Scientist: The target is a lipocalin-like domain-containing protein from Antarcticibacterium, possibly just one domain of it, and the binder is a nanobody.

Target sequence: MVKKLLLIPVMVFLFIHSTNAQDISGSWSWNSTEGNNMFTVELIQASEDNYRGNHCSVYLQGDRIDCNDTRDDFTIVLIRKAENIFQGSIRSGYSYAVGNVQLQYLPNEDTMLFSLKSAPKGEYYMPLEARMQRN

Starting nanobody: QVKLEESGGGLVQAGRSLRLSCAASEHTDSIYVMGWFRQAPGKERESVAVIFWRSDNASYADSVKGRFTISRDNAKKTLYLQMNSLKPEDTAVYYCAAFNPRSREYPSWGQGTQVTVSS

How does this design sit?

Colleague: Its CDR2 loop lies across the target's strands, with binder F52 against target M38, F39, T40 and V58. In CDR3, F99 rests on target I65, while R104 reaches target D69, Y94 and Y96. Framework residues S47 and K65 hydrogen-bond to target loops. Numbering runs sequentially along each chain, not by an antibody scheme. Every structure and every verdict on binding here comes from prediction, not measurement.

Scientist: The first candidate is V50I, in CDR2. What does it do?

Colleague: Predicted affinity is about level, so the starting design remains the current lead. Valine touches target M38; the longer isoleucine also reaches target V58. The pose shifts and binder R102 meets target T70, but the added contacts bring no clear benefit.

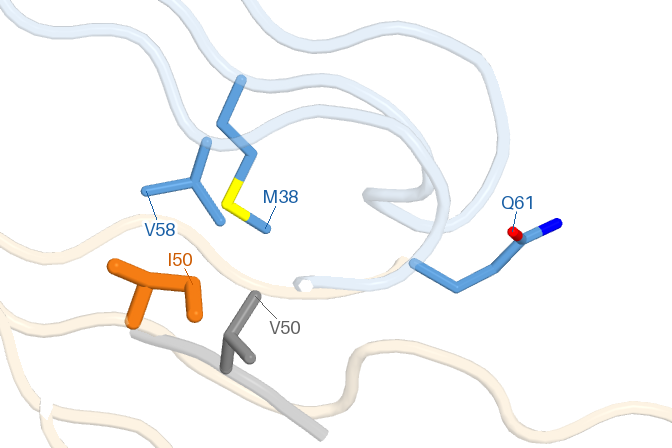
V50I beside target M38, V58 and Q61, with the old side chain gray, the new one orange and target residues blue. Each close-up shows one of several predicted models, with close polar atoms joined by dashes; only those that persist from model to model count as bonds in the text.

Scientist: What about Y106W, in CDR3?

Colleague: Predicted affinity rises, making this the current lead. Tyrosine has no steady target contact, whereas tryptophan lies against target I65 and hydrogen-bonds to the backbone of target G62. Its larger ring system probably bridges a gap that tyrosine leaves open, outweighing binder R104's lost packing against target Y96.

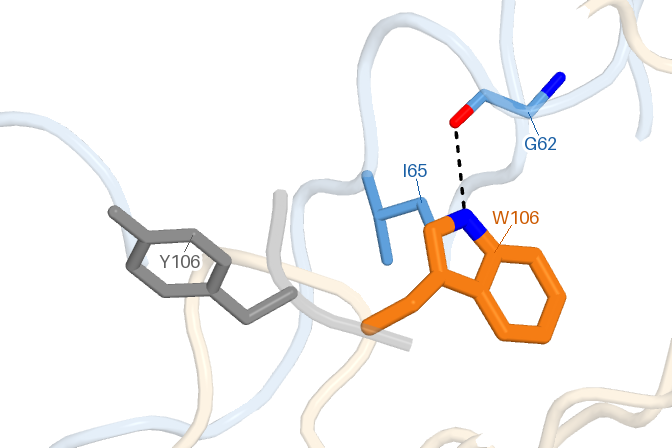
Y106W with target G62 and I65.

Scientist: And N100D, in the same loop?

Colleague: It is computed to be favorable and is carried forward. Neither asparagine nor aspartate steadily touches the target. Elsewhere, binder V33 gains target I65 and binder Y32 loses target C56. The negative charge might alter how CDR3 settles, but the contacts don't explain the gain.

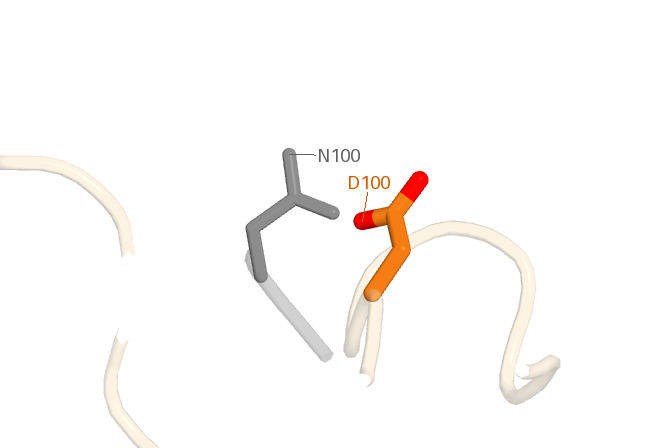
N100D, with the old binder laid onto the new pose.

Scientist: How does S59N+F99L fare, changing CDR2 and CDR3 together?

Colleague: Predicted affinity falls sharply, and the candidate cannot be placed reliably on the target. In the current lead, binder S59 hydrogen-bonds to target G35 and Q61 and touches M38, while binder F99 covers target I65. Asparagine may crowd the serine's site, or leucine may cover too little; the two effects cannot be separated.

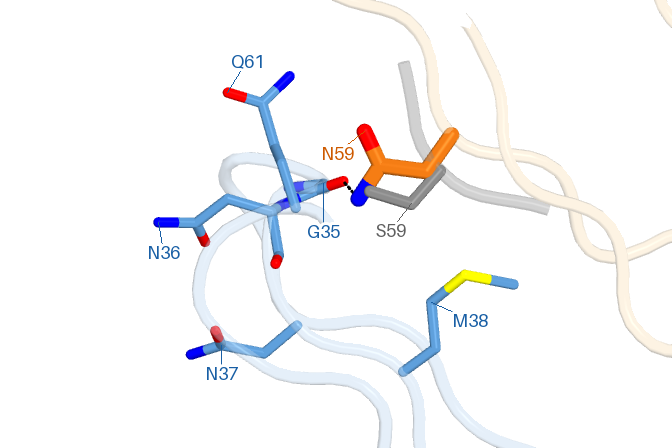
S59N among target G35, N36, N37, M38 and Q61.

Scientist: Binder R102 starts out near another positive charge, target R71. What happens with R102N?

Colleague: That is computed to be strongly unfavorable. In the current lead, this CDR3 arginine only grazes target D69 and T70, and asparagine only grazes target R71. Yet the pose shifts: despite some new contacts, binder V50 loses target M38, and binder A58 and S59 lose backbone hydrogen bonds to target N31 and Q61. Arginine may help set the overall orientation.

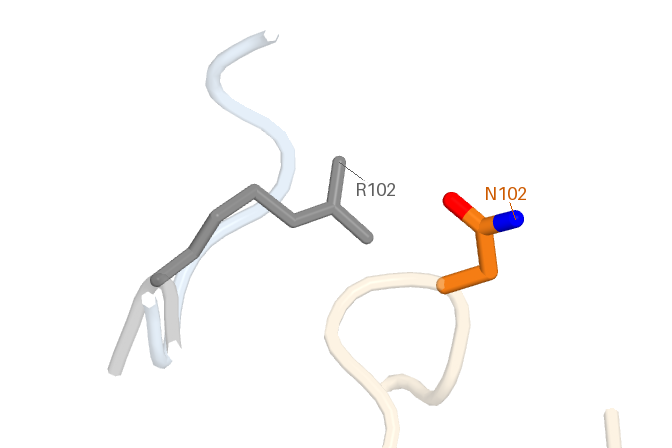
R102N, with the old binder superimposed on the new pose.

Scientist: Back in CDR2, what comes of F52Y+N57S?

Colleague: A large fall in predicted affinity. Binder F52 spans target M38, F39, T40, C56 and V58; tyrosine hydrogen-bonds to T40 and C56 but leaves M38, F39 and V58. Binder position 57 swaps a hydrogen bond with target N31 for one with E42, and the pose moves. The new polar contacts seem poor compensation for lost hydrophobic packing, though neither replacement can be blamed alone.

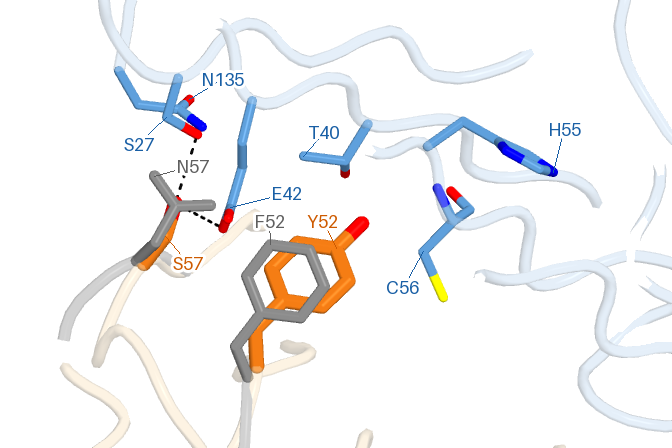
F52Y+N57S near target S27, T40, E42, H55, C56 and N135, with the old binder laid onto the new pose.

Scientist: Suppose V50I returns, as V50I+R104L.

Colleague: Predicted affinity falls, so the current lead stands. Isoleucine keeps target M38 and V58 and adds Q61. In CDR3, leucine still touches target Y94 but cannot make arginine's hydrogen bond to the target G93 backbone. That loss is the likelier cause, since V50I alone is neutral, albeit in the starting design.

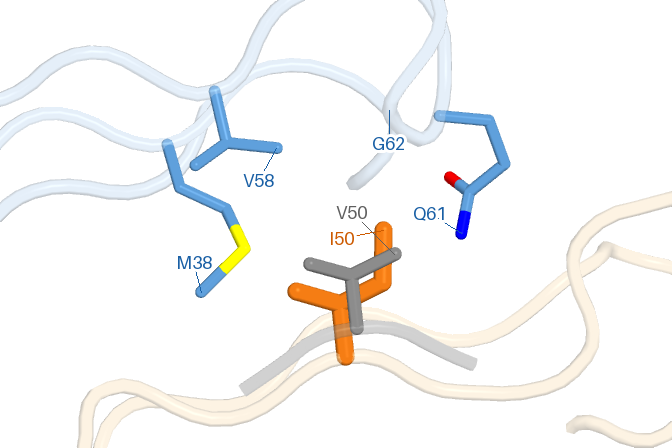
V50I with target M38, V58, Q61 and G62.

Scientist: What does S55A do in CDR2?

Colleague: It is computed to be favorable and joins the current lead. Serine just brushes target N135, and alanine brushes both N135 and S29. Binder N57 also gains packing against target N31. Perhaps the hydroxyl has no useful partner here, but such light contacts explain little.

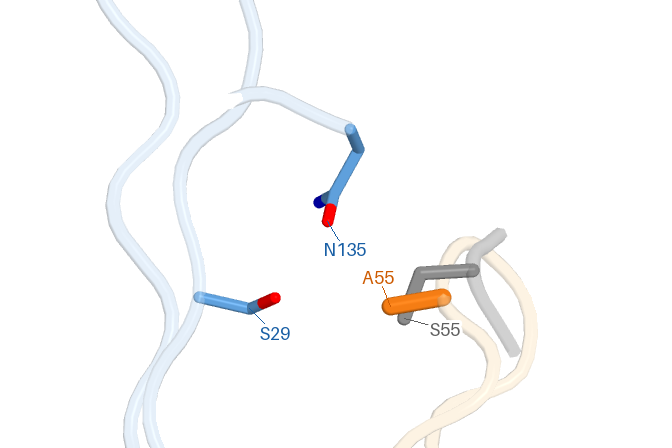
S55A beside target S29 and N135.

Scientist: And a larger ring in CDR3, F99W?

Colleague: Predicted affinity hardly moves, and phenylalanine stays. Either ring sits against target I65. Binder P101 and W106 gain contacts with target R71 and D69, while others disappear, including binder V33 with target I65 and binder R104's bond to target G93. The gains and losses appear to cancel.

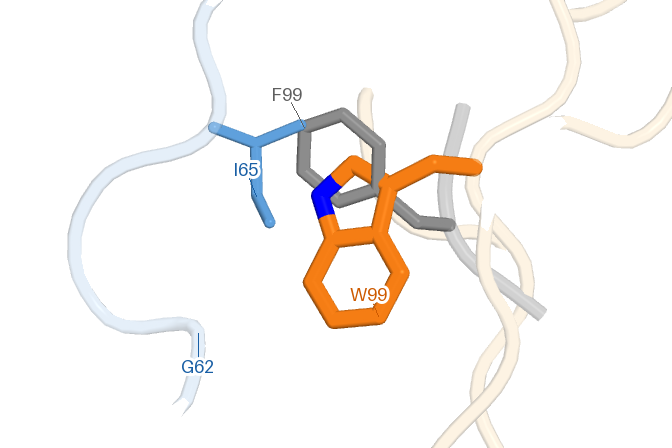
F99W with target G62 and I65.

Scientist: How about N57A+R104K, across CDR2 and CDR3?

Colleague: Predicted affinity rises, and both replacements enter the current lead. Alanine gives up asparagine's hydrogen bonds to target S29 and N31 but keeps M38. Lysine, like arginine, bonds to the target G93 backbone and lies along Y94. Binder R54 and D56 gain backbone hydrogen bonds to target S27 and N135, and binder A55 meets target T40. A smaller residue may let CDR2 settle closer, though the credit belongs to the pair.

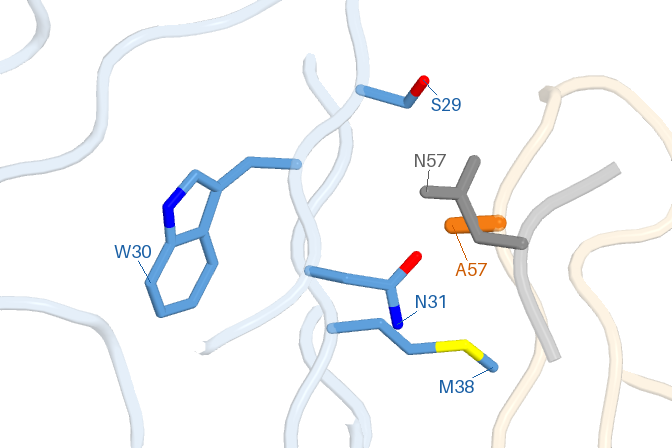
N57A near target S29, W30, N31 and M38.

Scientist: What is the result for V50Y+A57H, both in CDR2?

Colleague: The pair is computed to be highly unfavorable, with no dependable bound arrangement. In the current lead, both small side chains touch target M38, and the valine also touches target V58. Two rings may overcrowd that patch, but there are no reliable new contacts to confirm it.

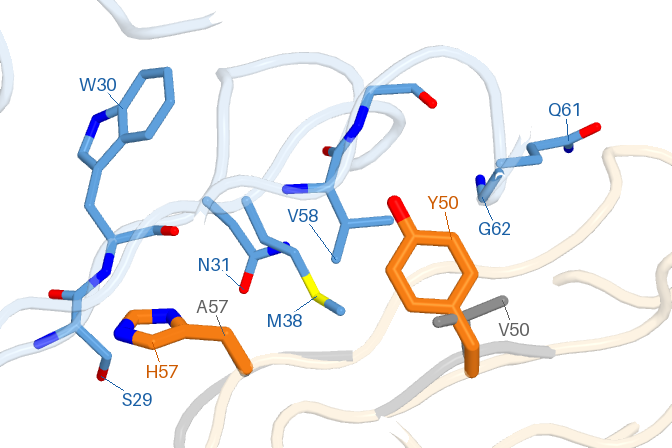
V50Y+A57H laid onto the earlier design's pose, with target S29, W30, N31, M38, V58, Y59, Q61 and G62.

Scientist: And F52L by itself?

Colleague: Predicted affinity falls. Leucine retains target M38, T40, C56 and V58 but misses F39. Binder S59 gains contacts, while binder Y32 loses target C56, and binder R54 and D56 lose their backbone bonds to target S27 and N135. Leucine's shape may suit this surface less well than the flat ring does.

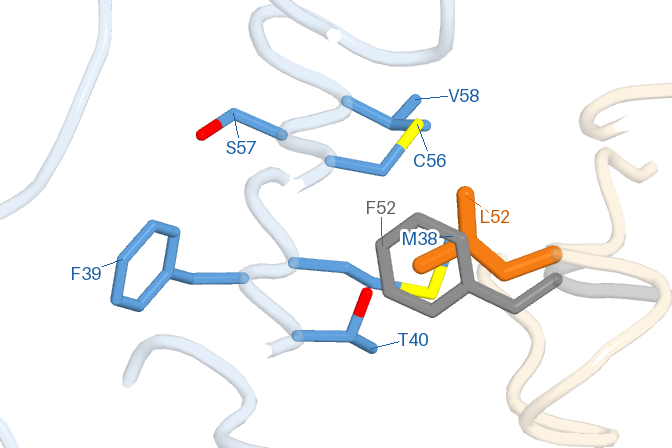
F52L against target M38, F39, T40, C56, S57 and V58.

Scientist: Where does A57E+F99Y come out?

Colleague: It is computed to be unfavorable. Glutamate extends beyond alanine's contact with target M38 to S29, W30 and N31, hydrogen-bonding to N31. Tyrosine keeps target I65, and binder K104 gains a salt bridge to target D69. However, binder R54 loses its bond to target S27 and binder A55 leaves target T40. Glutamate may lift that part of CDR2, though tyrosine could also contribute.

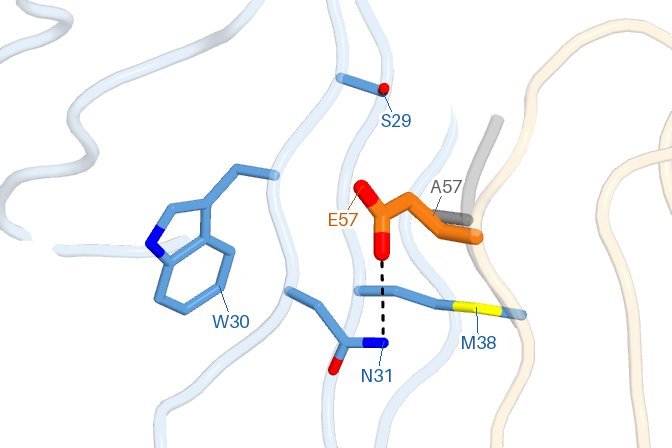
A57E beside target S29, W30, N31 and M38.

Scientist: What about S30G, over in CDR1?

Colleague: There is no real change in predicted affinity, so serine stays. It has no steady target partner, and glycine merely skims target R71. Hydrogen bonds from binder R54 to target S27 and from binder R102 to target T70 drop out without evident cost. The position looks peripheral.

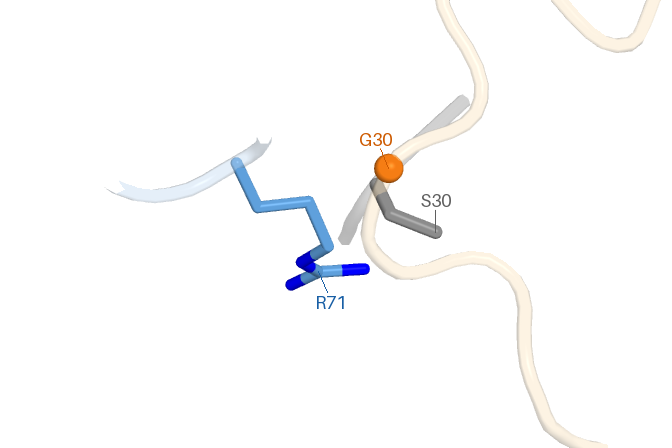
S30G near target R71.

Scientist: How does F52I compare with the current lead?

Colleague: Predicted affinity is about equal, and phenylalanine is retained. Isoleucine misses target F39 and keeps the rest of the patch, with the same losses elsewhere as leucine. Binder R54 additionally leans on target E42. Branching nearer the backbone might fit better, but the contacts don't clearly explain why the two isomers differ.

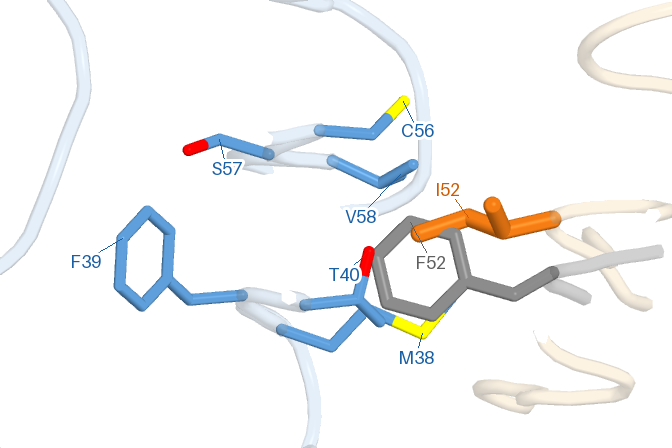
F52I against target M38, F39, T40, C56, S57 and V58.

Scientist: And K104W, in CDR3?

Colleague: Predicted affinity falls steeply. Lysine holds the target G93 backbone and touches Y94, whereas tryptophan finds no lasting contact. Binder V33 also loses target I65, binder V50 loses target V58, and binder R54 loses its salt bridge to target E42. This site seems to suit a slender, flexible hydrogen-bond donor better than a rigid ring.

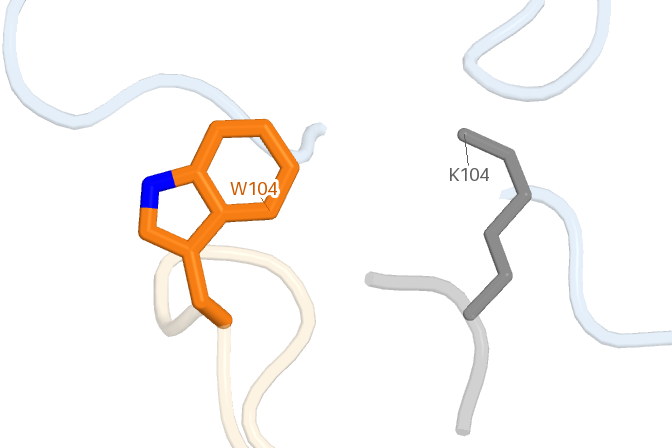
K104W, with the old binder overlaid on the new pose.

Scientist: What does F52I+P101V give?

Colleague: Essentially unchanged predicted affinity, so neither replacement is kept. Isoleucine again lacks the contact with target F39. In CDR3, proline touches target N68 and D69, while valine touches target C67 and D69. One small nonpolar side chain apparently substitutes for another, at least in this pairing.

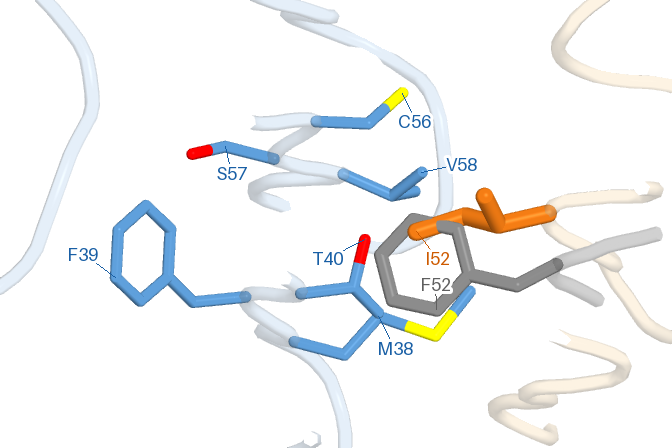
F52I with target M38, F39, T40, C56, S57 and V58.

Scientist: Which design is best overall?

Colleague: The one carrying S55A+N57A+N100D+R104K+Y106W. Its predicted affinity is far above that of the starting design, and its interface is modelled with confidence.

Final nanobody: QVKLEESGGGLVQAGRSLRLSCAASEHTDSIYVMGWFRQAPGKERESVAVIFWRADAASYADSVKGRFTISRDNAKKTLYLQMNSLKPEDTAVYYCAAFDPRSKEWPSWGQGTQVTVSS

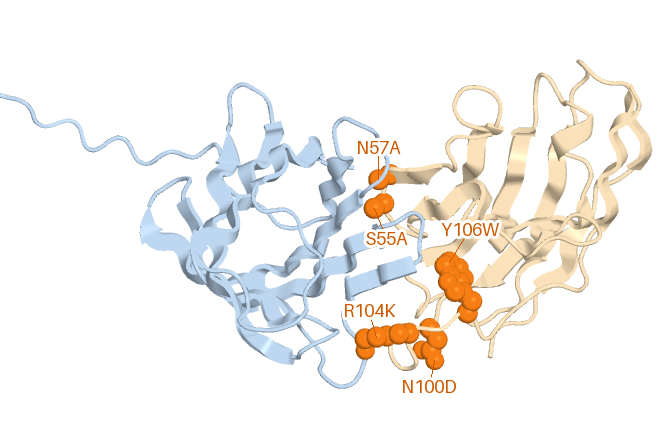
The whole final complex, with the target pale blue, the binder pale orange and side chains that differ from the start as orange spheres.

Scientist: So what does this target want from a binder?

Colleague: The predictions favor nonpolar cover over the target's strands. Binder V50 and F52 supply it around target M38 and V58, and isoleucine is tolerated at either position. Binder V33, F99 and W106 gather around target I65, where tryptophan helps at 106 but adds nothing at 99. They also favor alanine at binder 55 and, together with K104, at 57, with the CDR2 backbone hydrogen-bonding to target S27, N31 and N135.

Against the target's loops, the favored side chains are polar: binder S59 bonding to the backbone of target G35 and N36, binder R102 to target D69 and T70, and a flexible lysine or arginine at binder 104 to target G93. Aspartate is preferred at binder 100, although it has no steady contact.

The predictions argue against F52L, R102N and K104W. More tentatively, because they appear only in pairs, they discourage tyrosine at binder 50 or 52, histidine or glutamate at 57, and asparagine at 59. Extra contacts at one position are not enough: the predictions tend to favor replacements that also leave the rest of the interface seated.